# Nanobody mutations against an FeS cluster biogenesis protein

The target is an FeS cluster biogenesis domain-containing protein from Enterococcus.

Target sequence: MELSISSEAQAVIQAKLKTGDRLLLDNEDGHGPFVDHAVSCQLNSGFRLLLVSEAIDAELLADYSIQLPTEIGPVFVKPSGTFLLDAVNCLMIEPSYKRLQLKSDGGILSPNIPIIRKEREDIG

Starting nanobody, numbered sequentially: EVQLVESGGGLVQAGGSLRLSCAASGSLSGVSFEGWYRQAPGKQRVVVASITSEGSIFYSNSVKGRFTISRDNAKNTVYLQMNSLKPEDTAVYYCWLMKRTFRDYWGQGTQVTVSS

This is the structural model for those sequences.
């Protein structure tokens, strides 16, 4: 299982990164420390890219045990998220709306990936 | 706790080769990733190559076929063999190590300059 990030997507993501951030490609399955309860009734396969501050304790990230090397460093995924990915996946910038999109050799997996920062205050 | 020391940087003509070394010392249990980043002037630090504790290797597209990462476990040393160097490869190269606890360690950086 591979994840690449296009040059344009790298620039967009890196502009939002701070030193020490961890990158999570997060499937919203109703589990983990970053659950958005407003979407839990669907329990479907939306993806978010989480930029997680180094101030958040690593123990809270333990569920993100799958490690994918990329052009901008490791990206972490929950095991449940791997069932939603193909063998070869790419984060890219969609040209019409300039939004981050997840694609695979099988097509578009997620047409819009929001980029969301998580600070220590966001967990309580 | 972990110390990383890079060596092997320098000035080289385009088309030439360099070999970078990163010697790791200290508490080396729980390593998940080792590798090399680079930072060109005015740009952000990006991955060049990495190797996981399971032996999976990643290369950025800009270096595939030209650079080779390898690891000598007996010496706790990671190497980057850089062939067919281009002026675009000019950067400070940083050795990097991550543990399964998500903790990062960085070397001080070594300058690589490729003249045309």
């Amino acid at each position: 299982m591979e994840l690449s990030i296009s040059s344009e997507a790298q620039a967009v993501i890196q502009a939002k990164l701070k030193t020490g951030d961890r990158l999570l490609l997060d499937n919203e399955d109703g589990h983990g420390p970053f659950v958005d309860h407003a979407v839990s009734c669907q329990l479907n396969s939306g993806f978010r890219l989480l930029l997680v501050s180094e101030a958040i304790d690593a123990e809270l990230l333990a569920d993100y045990s799958i490690q994918l090397p990329t052009e901008i460093g490791p990206v972490f995924v929950k095991p449940s998220g791997t069932f939603l990915l193909d063998a070869v996946n790419c984060l890219m910038i969609e040209p019409s709306y300039k939004r981050l999109q997840l694609k695979s050799d099988g097509g578009i997996l997620s047409p819009n990936i929001p980029i969301i920062r998580k600070e220590r205050e966001d967990i309580g | 706790e972990v110390q990383l020391v890079e060596s092997g940087g320098g000035l080289v003509q385009a088309g030439g080769s360099l070999r970078l070394s990163c010697a790791a010392s200290g508490s080396l249990s729980g390593v998940s990733f080792e590798g090399w980043y680079r930072q060109a002037p005015g740009k952000q630090r990006v991955v060049v190559a990495s190797i996981t504790s399971e032996g999976s290797i990643f290369y950025s597209n800009s270096v595939k076929g030209r650079f080779t990462i390898s690891r000598d476990n007996a010496k706790n040393t990671v190497y980057l063999q850089m062939n067919s160097l281009k002026p675009e490869d000019t950067a400070v190269y940083y050795c990097w190590l991550m543990k399964r606890t998500f903790r990062d360690y960085w070397g001080q950086g070594t300058q690589v300059t490729v003249s045309s």

Every structure and binding change here is computed, not measured.

## CDR3 and CDR1

Step 1. The starting nanobody has no reliable pose, so its CDR3 residue Asp104 has no assignable contacts. What is the effect of Asp104Asn on binding?

Prediction: Favourable; binding improves. Asn104 makes no consistent contact, so the gain has no direct explanation, though shedding a negative charge may help. This variant becomes the parent sequence, the best so far.

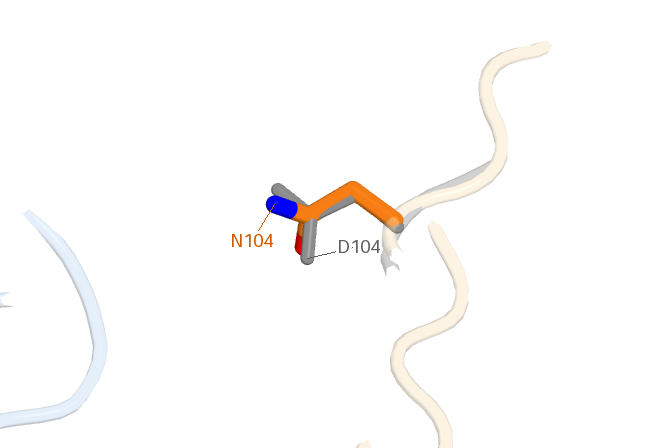
Asp104Asn has no target residue near enough to draw; in the close-ups, old side chains are gray, new ones orange and target residues blue. In every panel, a dashed line is a polar contact in that particular model; the text goes by what most predictions agree on, which may be fewer bonds.

Step 2. Ser32, in CDR1, grazes target Gln67. Does Ser32Lys bind less or more avidly than the parent sequence?

Prediction: Far less avidly. No dependable pose remains. A long side chain may not fit this close to the target's strand.

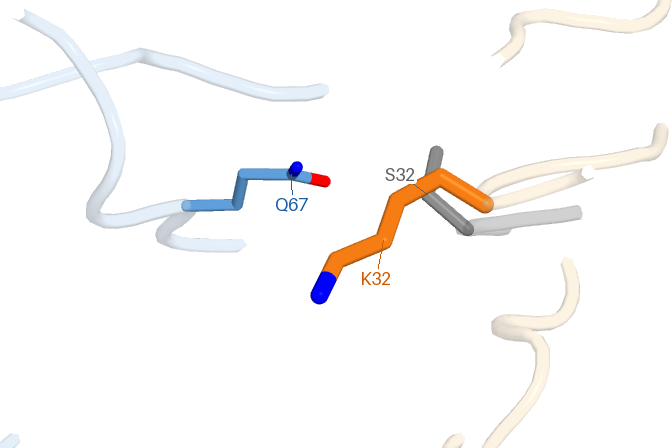
Ser32Lys beside target Gln67.

Step 3. Met98, in CDR3, rests on target Pro74 and Phe76. Which binds more tightly, Met98Asp or the parent sequence?

Prediction: The parent sequence, by far. The variant cannot be placed with confidence, probably because burying a carboxylate against two nonpolar rings is costly.

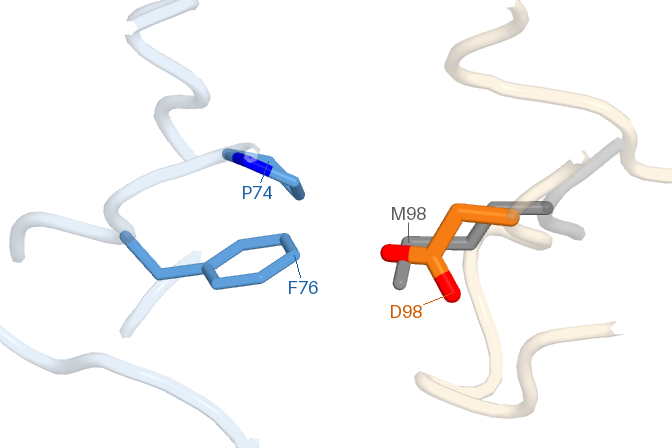
Met98Asp with target Pro74 and Phe76.

Step 4. Phe33, in CDR1, lies against target Gln67, Pro69 and Pro74, while Arg100, in CDR3, only brushes Gln67. Is Phe33Gln+Arg100Gln a poorer binder than the parent sequence?

Prediction: Yes, much poorer, with no reliable pose. A polar amide may suit the prolines badly, but the two mutations cannot be judged separately.

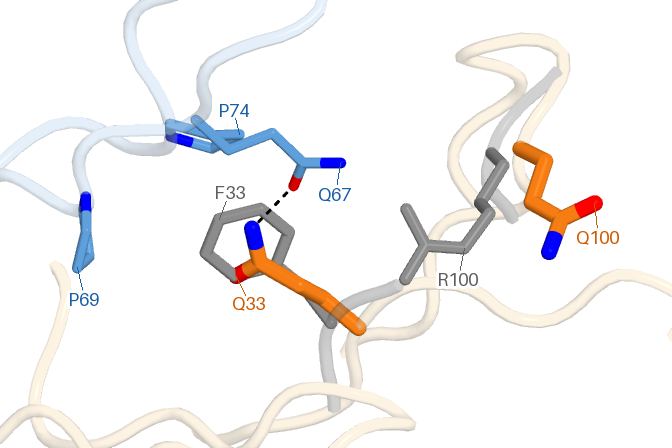
Phe33Gln+Arg100Gln with target Gln67, Pro69 and Pro74.

Step 5. Thr101, in CDR3, just reaches Ala58 on a target helix. Does Thr101Lys do anything to binding?

Prediction: Yes, it weakens it greatly, leaving the pose uncertain. So faint a contact does not explain the loss; perhaps threonine helps shape the loop.

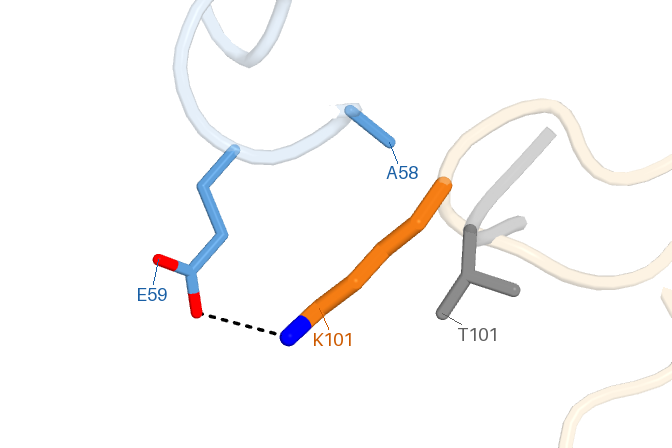
Thr101Lys near target Ala58 and Glu59.

## Around target Phe76 and Gln67

Step 6. Phe102, in CDR3, sits against target Arg22, Ala58, Leu61 and Phe76. How does Phe102Asn affect binding?

Prediction: Binding is about the same, although the nanobody shifts. Asn102 keeps the Phe76 contact and hydrogen-bonds to target Gln67 and the backbones of Leu61 and Tyr64. Framework Gln44 moves from target Gln14 to Lys18 and Thr19, and framework Val47 leaves target Glu71. New polar bonds seem to offset the lost packing. The parent sequence stays.

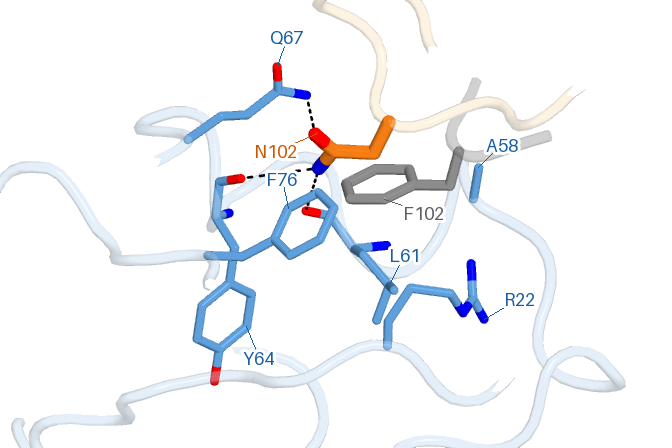
Phe102Asn among target Arg22, Ala58, Leu61, Tyr64, Gln67 and Phe76.

Step 7. Ser32 of the nanobody still lightly touches target Gln67. Is Ser32Tyr a less or more avid binder than the parent sequence?

Prediction: Much less avid, with no trustworthy pose. Tyrosine and lysine differ chemically but both outsize serine, which suggests that space is the limit.

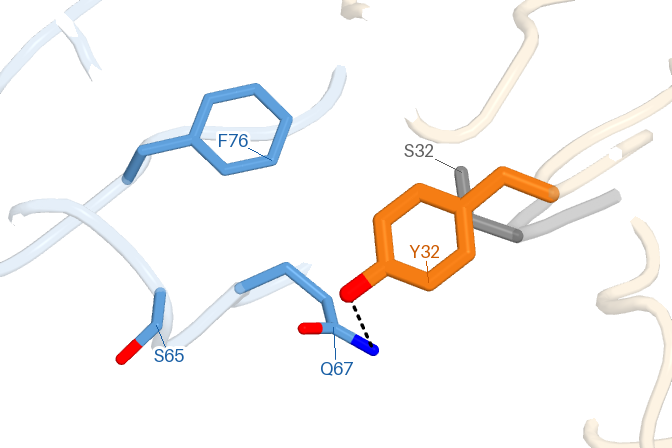
Ser32Tyr near target Ser65, Gln67 and Phe76.

Step 8. The parent sequence retains Phe102 against target Arg22, Ala58, Leu61 and Phe76. Compare Phe102Leu with it: which binds more tightly?

Prediction: The Phe102Leu variant. Leu102 packs against Arg22, Leu61 and Phe76, and its backbone hydrogen-bonds to Arg22. Nanobody Asn104 now bonds to the backbone of target Gly20. In the framework, Trp106 hydrogen-bonds to target Glu54 and Arg45 meets target Thr19, while Val47 loses target Glu71. The smaller hydrophobic side chain probably lets CDR3 settle closer. Phe102Leu joins the parent sequence.

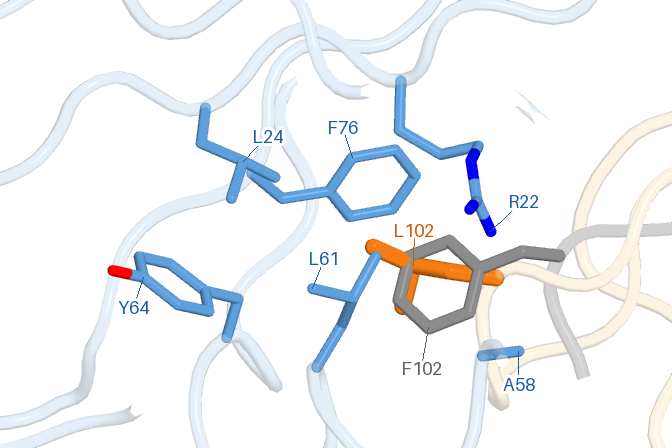
Phe102Leu among target Arg22, Leu24, Ala58, Leu61, Tyr64 and Phe76.

## The target's Gly20 loop and proline patch

Step 9. Asn104, in CDR3, hydrogen-bonds to the backbone of Gly20 in a target loop. Does Asn104Ser make a poorer binder than the parent sequence?

Prediction: Yes, a far poorer one, without a credible pose. Serine can donate a hydrogen bond but may be too short to make this one.

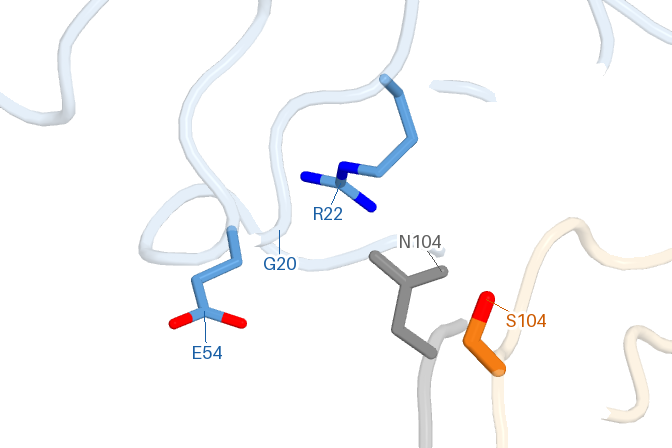
Asn104Ser near target Gly20, Arg22 and Glu54.

Step 10. Nanobody Phe33 covers target Gln67, Pro69 and Pro74, whereas Thr52, in CDR2, has no lasting contact. Does Phe33Ile+Thr52Asn change binding at all?

Prediction: Yes, it weakens it sharply, and no reliable pose emerges. The cause could be either mutation or their combination in this parent sequence.

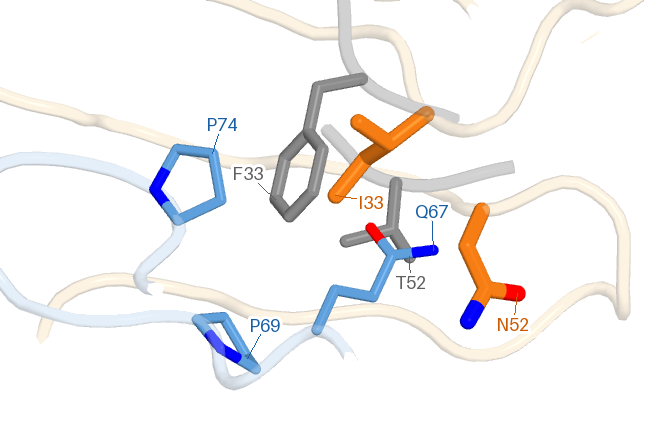
Phe33Ile+Thr52Asn with target Gln67, Pro69 and Pro74.

Step 11. Nanobody Phe33 remains against target Gln67 and the two prolines. Characterise the effect of Phe33Asp on binding.

Prediction: Strongly unfavourable; the variant has no convincing placement. Proline rings offer a charged group nothing to pair with, so this site likely prefers a nonpolar side chain.

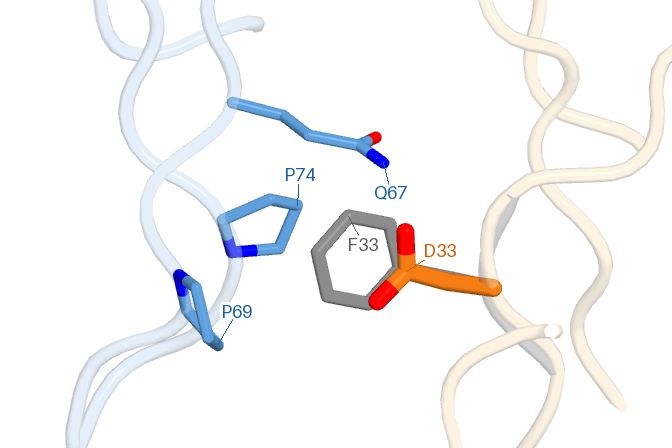
Phe33Asp, overlaid on the parent sequence's pose, with target Gln67, Pro69 and Pro74.

Step 12. Nanobody Asn104 keeps its bond to the backbone of target Gly20. Would Asn104Phe bind less or more avidly than the parent sequence?

Prediction: Far less avidly, with the pose unresolved. The ring is bulky and cannot form that bond. Together with aspartate and serine, this suggests a need for a hydrogen-bond donor of asparagine's reach.

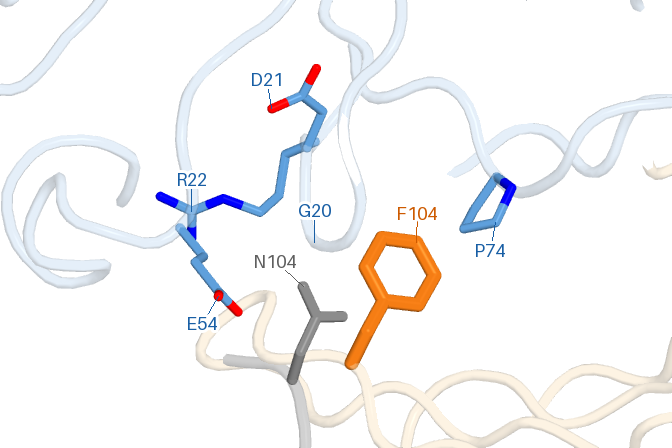
Asn104Phe near target Gly20, Asp21, Arg22, Glu54 and Pro74.

Step 13. Nanobody Phe33 contacts target Gln67, Pro69 and Pro74, and Phe58, in CDR2, also leans on Pro69. Which is the tighter binder, Phe33Ile+Phe58Thr or the parent sequence?

Prediction: The variant, by a wide margin. Ile33 rests on Gln67 and Pro74, and Thr58 on target Thr70. The backbone of nanobody Ser32 gains a hydrogen bond to Gln67, while Met98 loses target Pro74. Trimming two rings around Pro69 may allow a closer approach. Neither mutation is tested alone, and Ile33 fares badly alongside Asn52 and Phe58, so the credit belongs to the pair. Both enter the parent sequence.

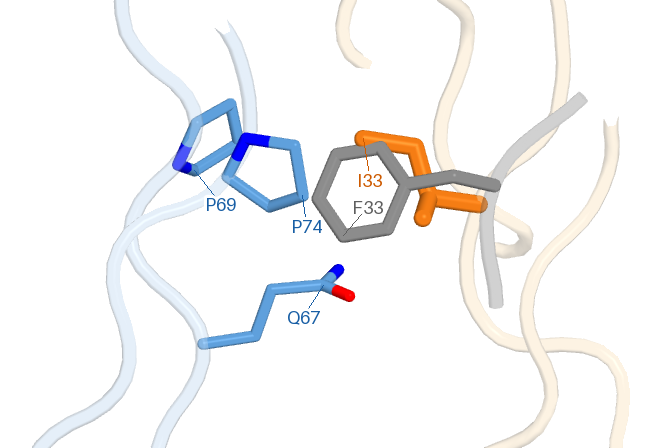
The Phe33Ile mutation with target Gln67, Pro69 and Pro74.

Step 14. Thr52, in CDR2, now lies against target Pro69. Is Thr52Asn a poorer binder than the parent sequence?

Prediction: No, a roughly equivalent one. Asn52 hydrogen-bonds to target Gln67, but the Pro69 contact and the backbone bond from nanobody Ser32 disappear, apparently an even trade. Its tolerance here suggests that step 10's result depends on the surrounding residues. The parent sequence stays.

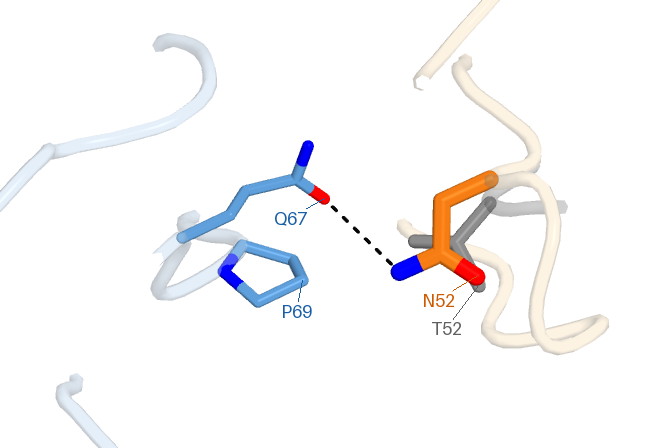
Thr52Asn with target Gln67 and Pro69.

## Side chains along CDR3 and CDR1

Step 15. Arg103, in CDR3, skims target Ala58. Does Arg103Lys do anything to binding?

Prediction: Not really; it is neutral. Lys103 keeps both the positive charge and the glancing contact, which probably explains the tie. The parent sequence keeps arginine.

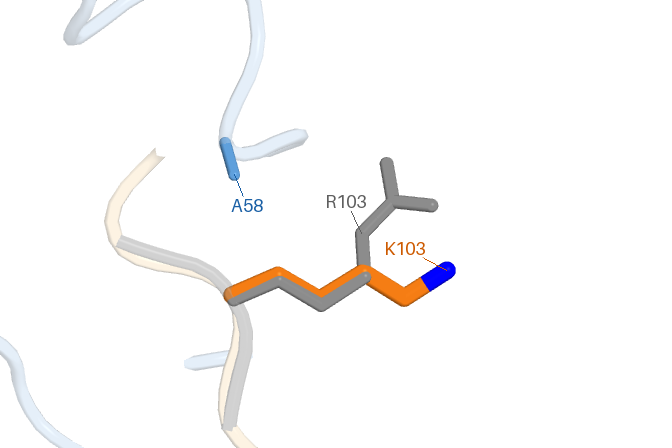
Arg103Lys beside target Ala58.

Step 16. Val31, in CDR1, has no persistent target contact. What effect does Val31Ile have on binding?

Prediction: Binding is essentially unaltered. Ile31 makes no steady contact either, so its extra carbon presumably has nothing to engage. The parent sequence keeps valine.

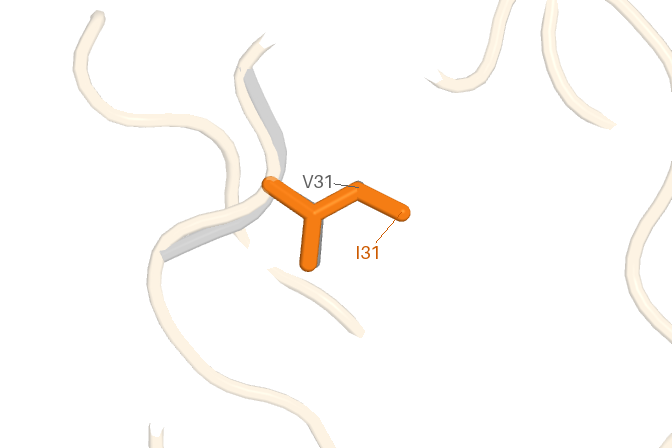
Val31Ile, with no target residue close enough to draw.

Step 17. Leu102, in CDR3, nestles against target Arg22, Leu61 and Phe76, with a backbone bond to Arg22. Does Leu102Trp bind less or more avidly than the parent sequence?

Prediction: Much less avidly, and no dependable pose survives. Tryptophan probably overfills a site that accepts leucine, phenylalanine and, with a shift, asparagine.

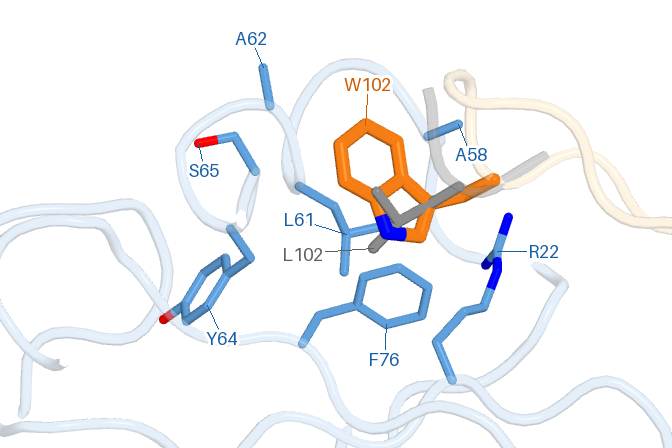
Leu102Trp among target Arg22, Ala58, Leu61, Tyr64 and Phe76.

## The whole interface

The best design comes from step 13 and carries Phe33Ile+Phe58Thr+Phe102Leu+Asp104Asn. It is predicted to bind far better than the starting nanobody, with a confidently modelled interface.

Final sequence: EVQLVESGGGLVQAGGSLRLSCAASGSLSGVSIEGWYRQAPGKQRVVVASITSEGSITYSNSVKGRFTISRDNAKNTVYLQMNSLKPEDTAVYYCWLMKRTLRNYWGQGTQVTVSS

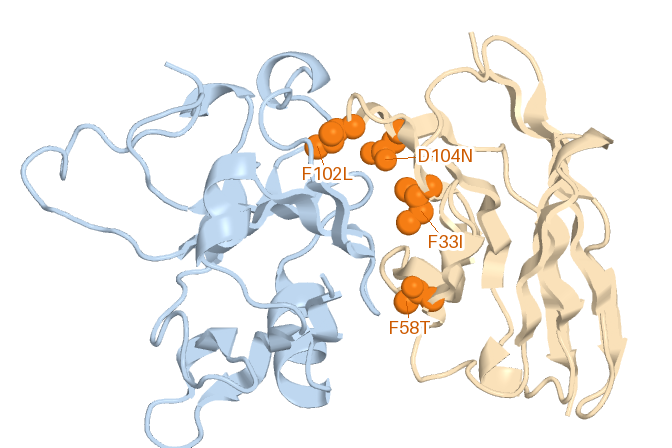
The final complex, with the target pale blue, the nanobody pale orange and side chains that differ from the start as orange spheres.

The predictions favour moderately sized hydrophobic side chains over the target's strands. Nanobody Leu102 and Met98 cover target Arg22 and Phe76, with Leu102 also reaching Leu61. Nanobody Ile33 and Trp96 cover target Pro74. Along target Pro69 and Thr70, they favour compact threonines at nanobody positions 52 and 58, with Thr58 supported only in partnership with Ile33.

Hydrogen bonds frame this packing. The models favour a small serine at nanobody position 32, bonding to target Gln67, and asparagine at 104, bonding to the target's Gly20 backbone and Glu54. The framework contributes too: Trp106 bonds to target Glu54, and Arg45, Val46 and Val47 meet target Thr19, Gln14 and Ile72, respectively.

Conservative swaps at nanobody positions 31 and 103 are predicted to matter little. The predictions disfavour large side chains at 32, aspartate at 33 or 98, lysine at 101, tryptophan at 102, and aspartate, serine or phenylalanine at 104.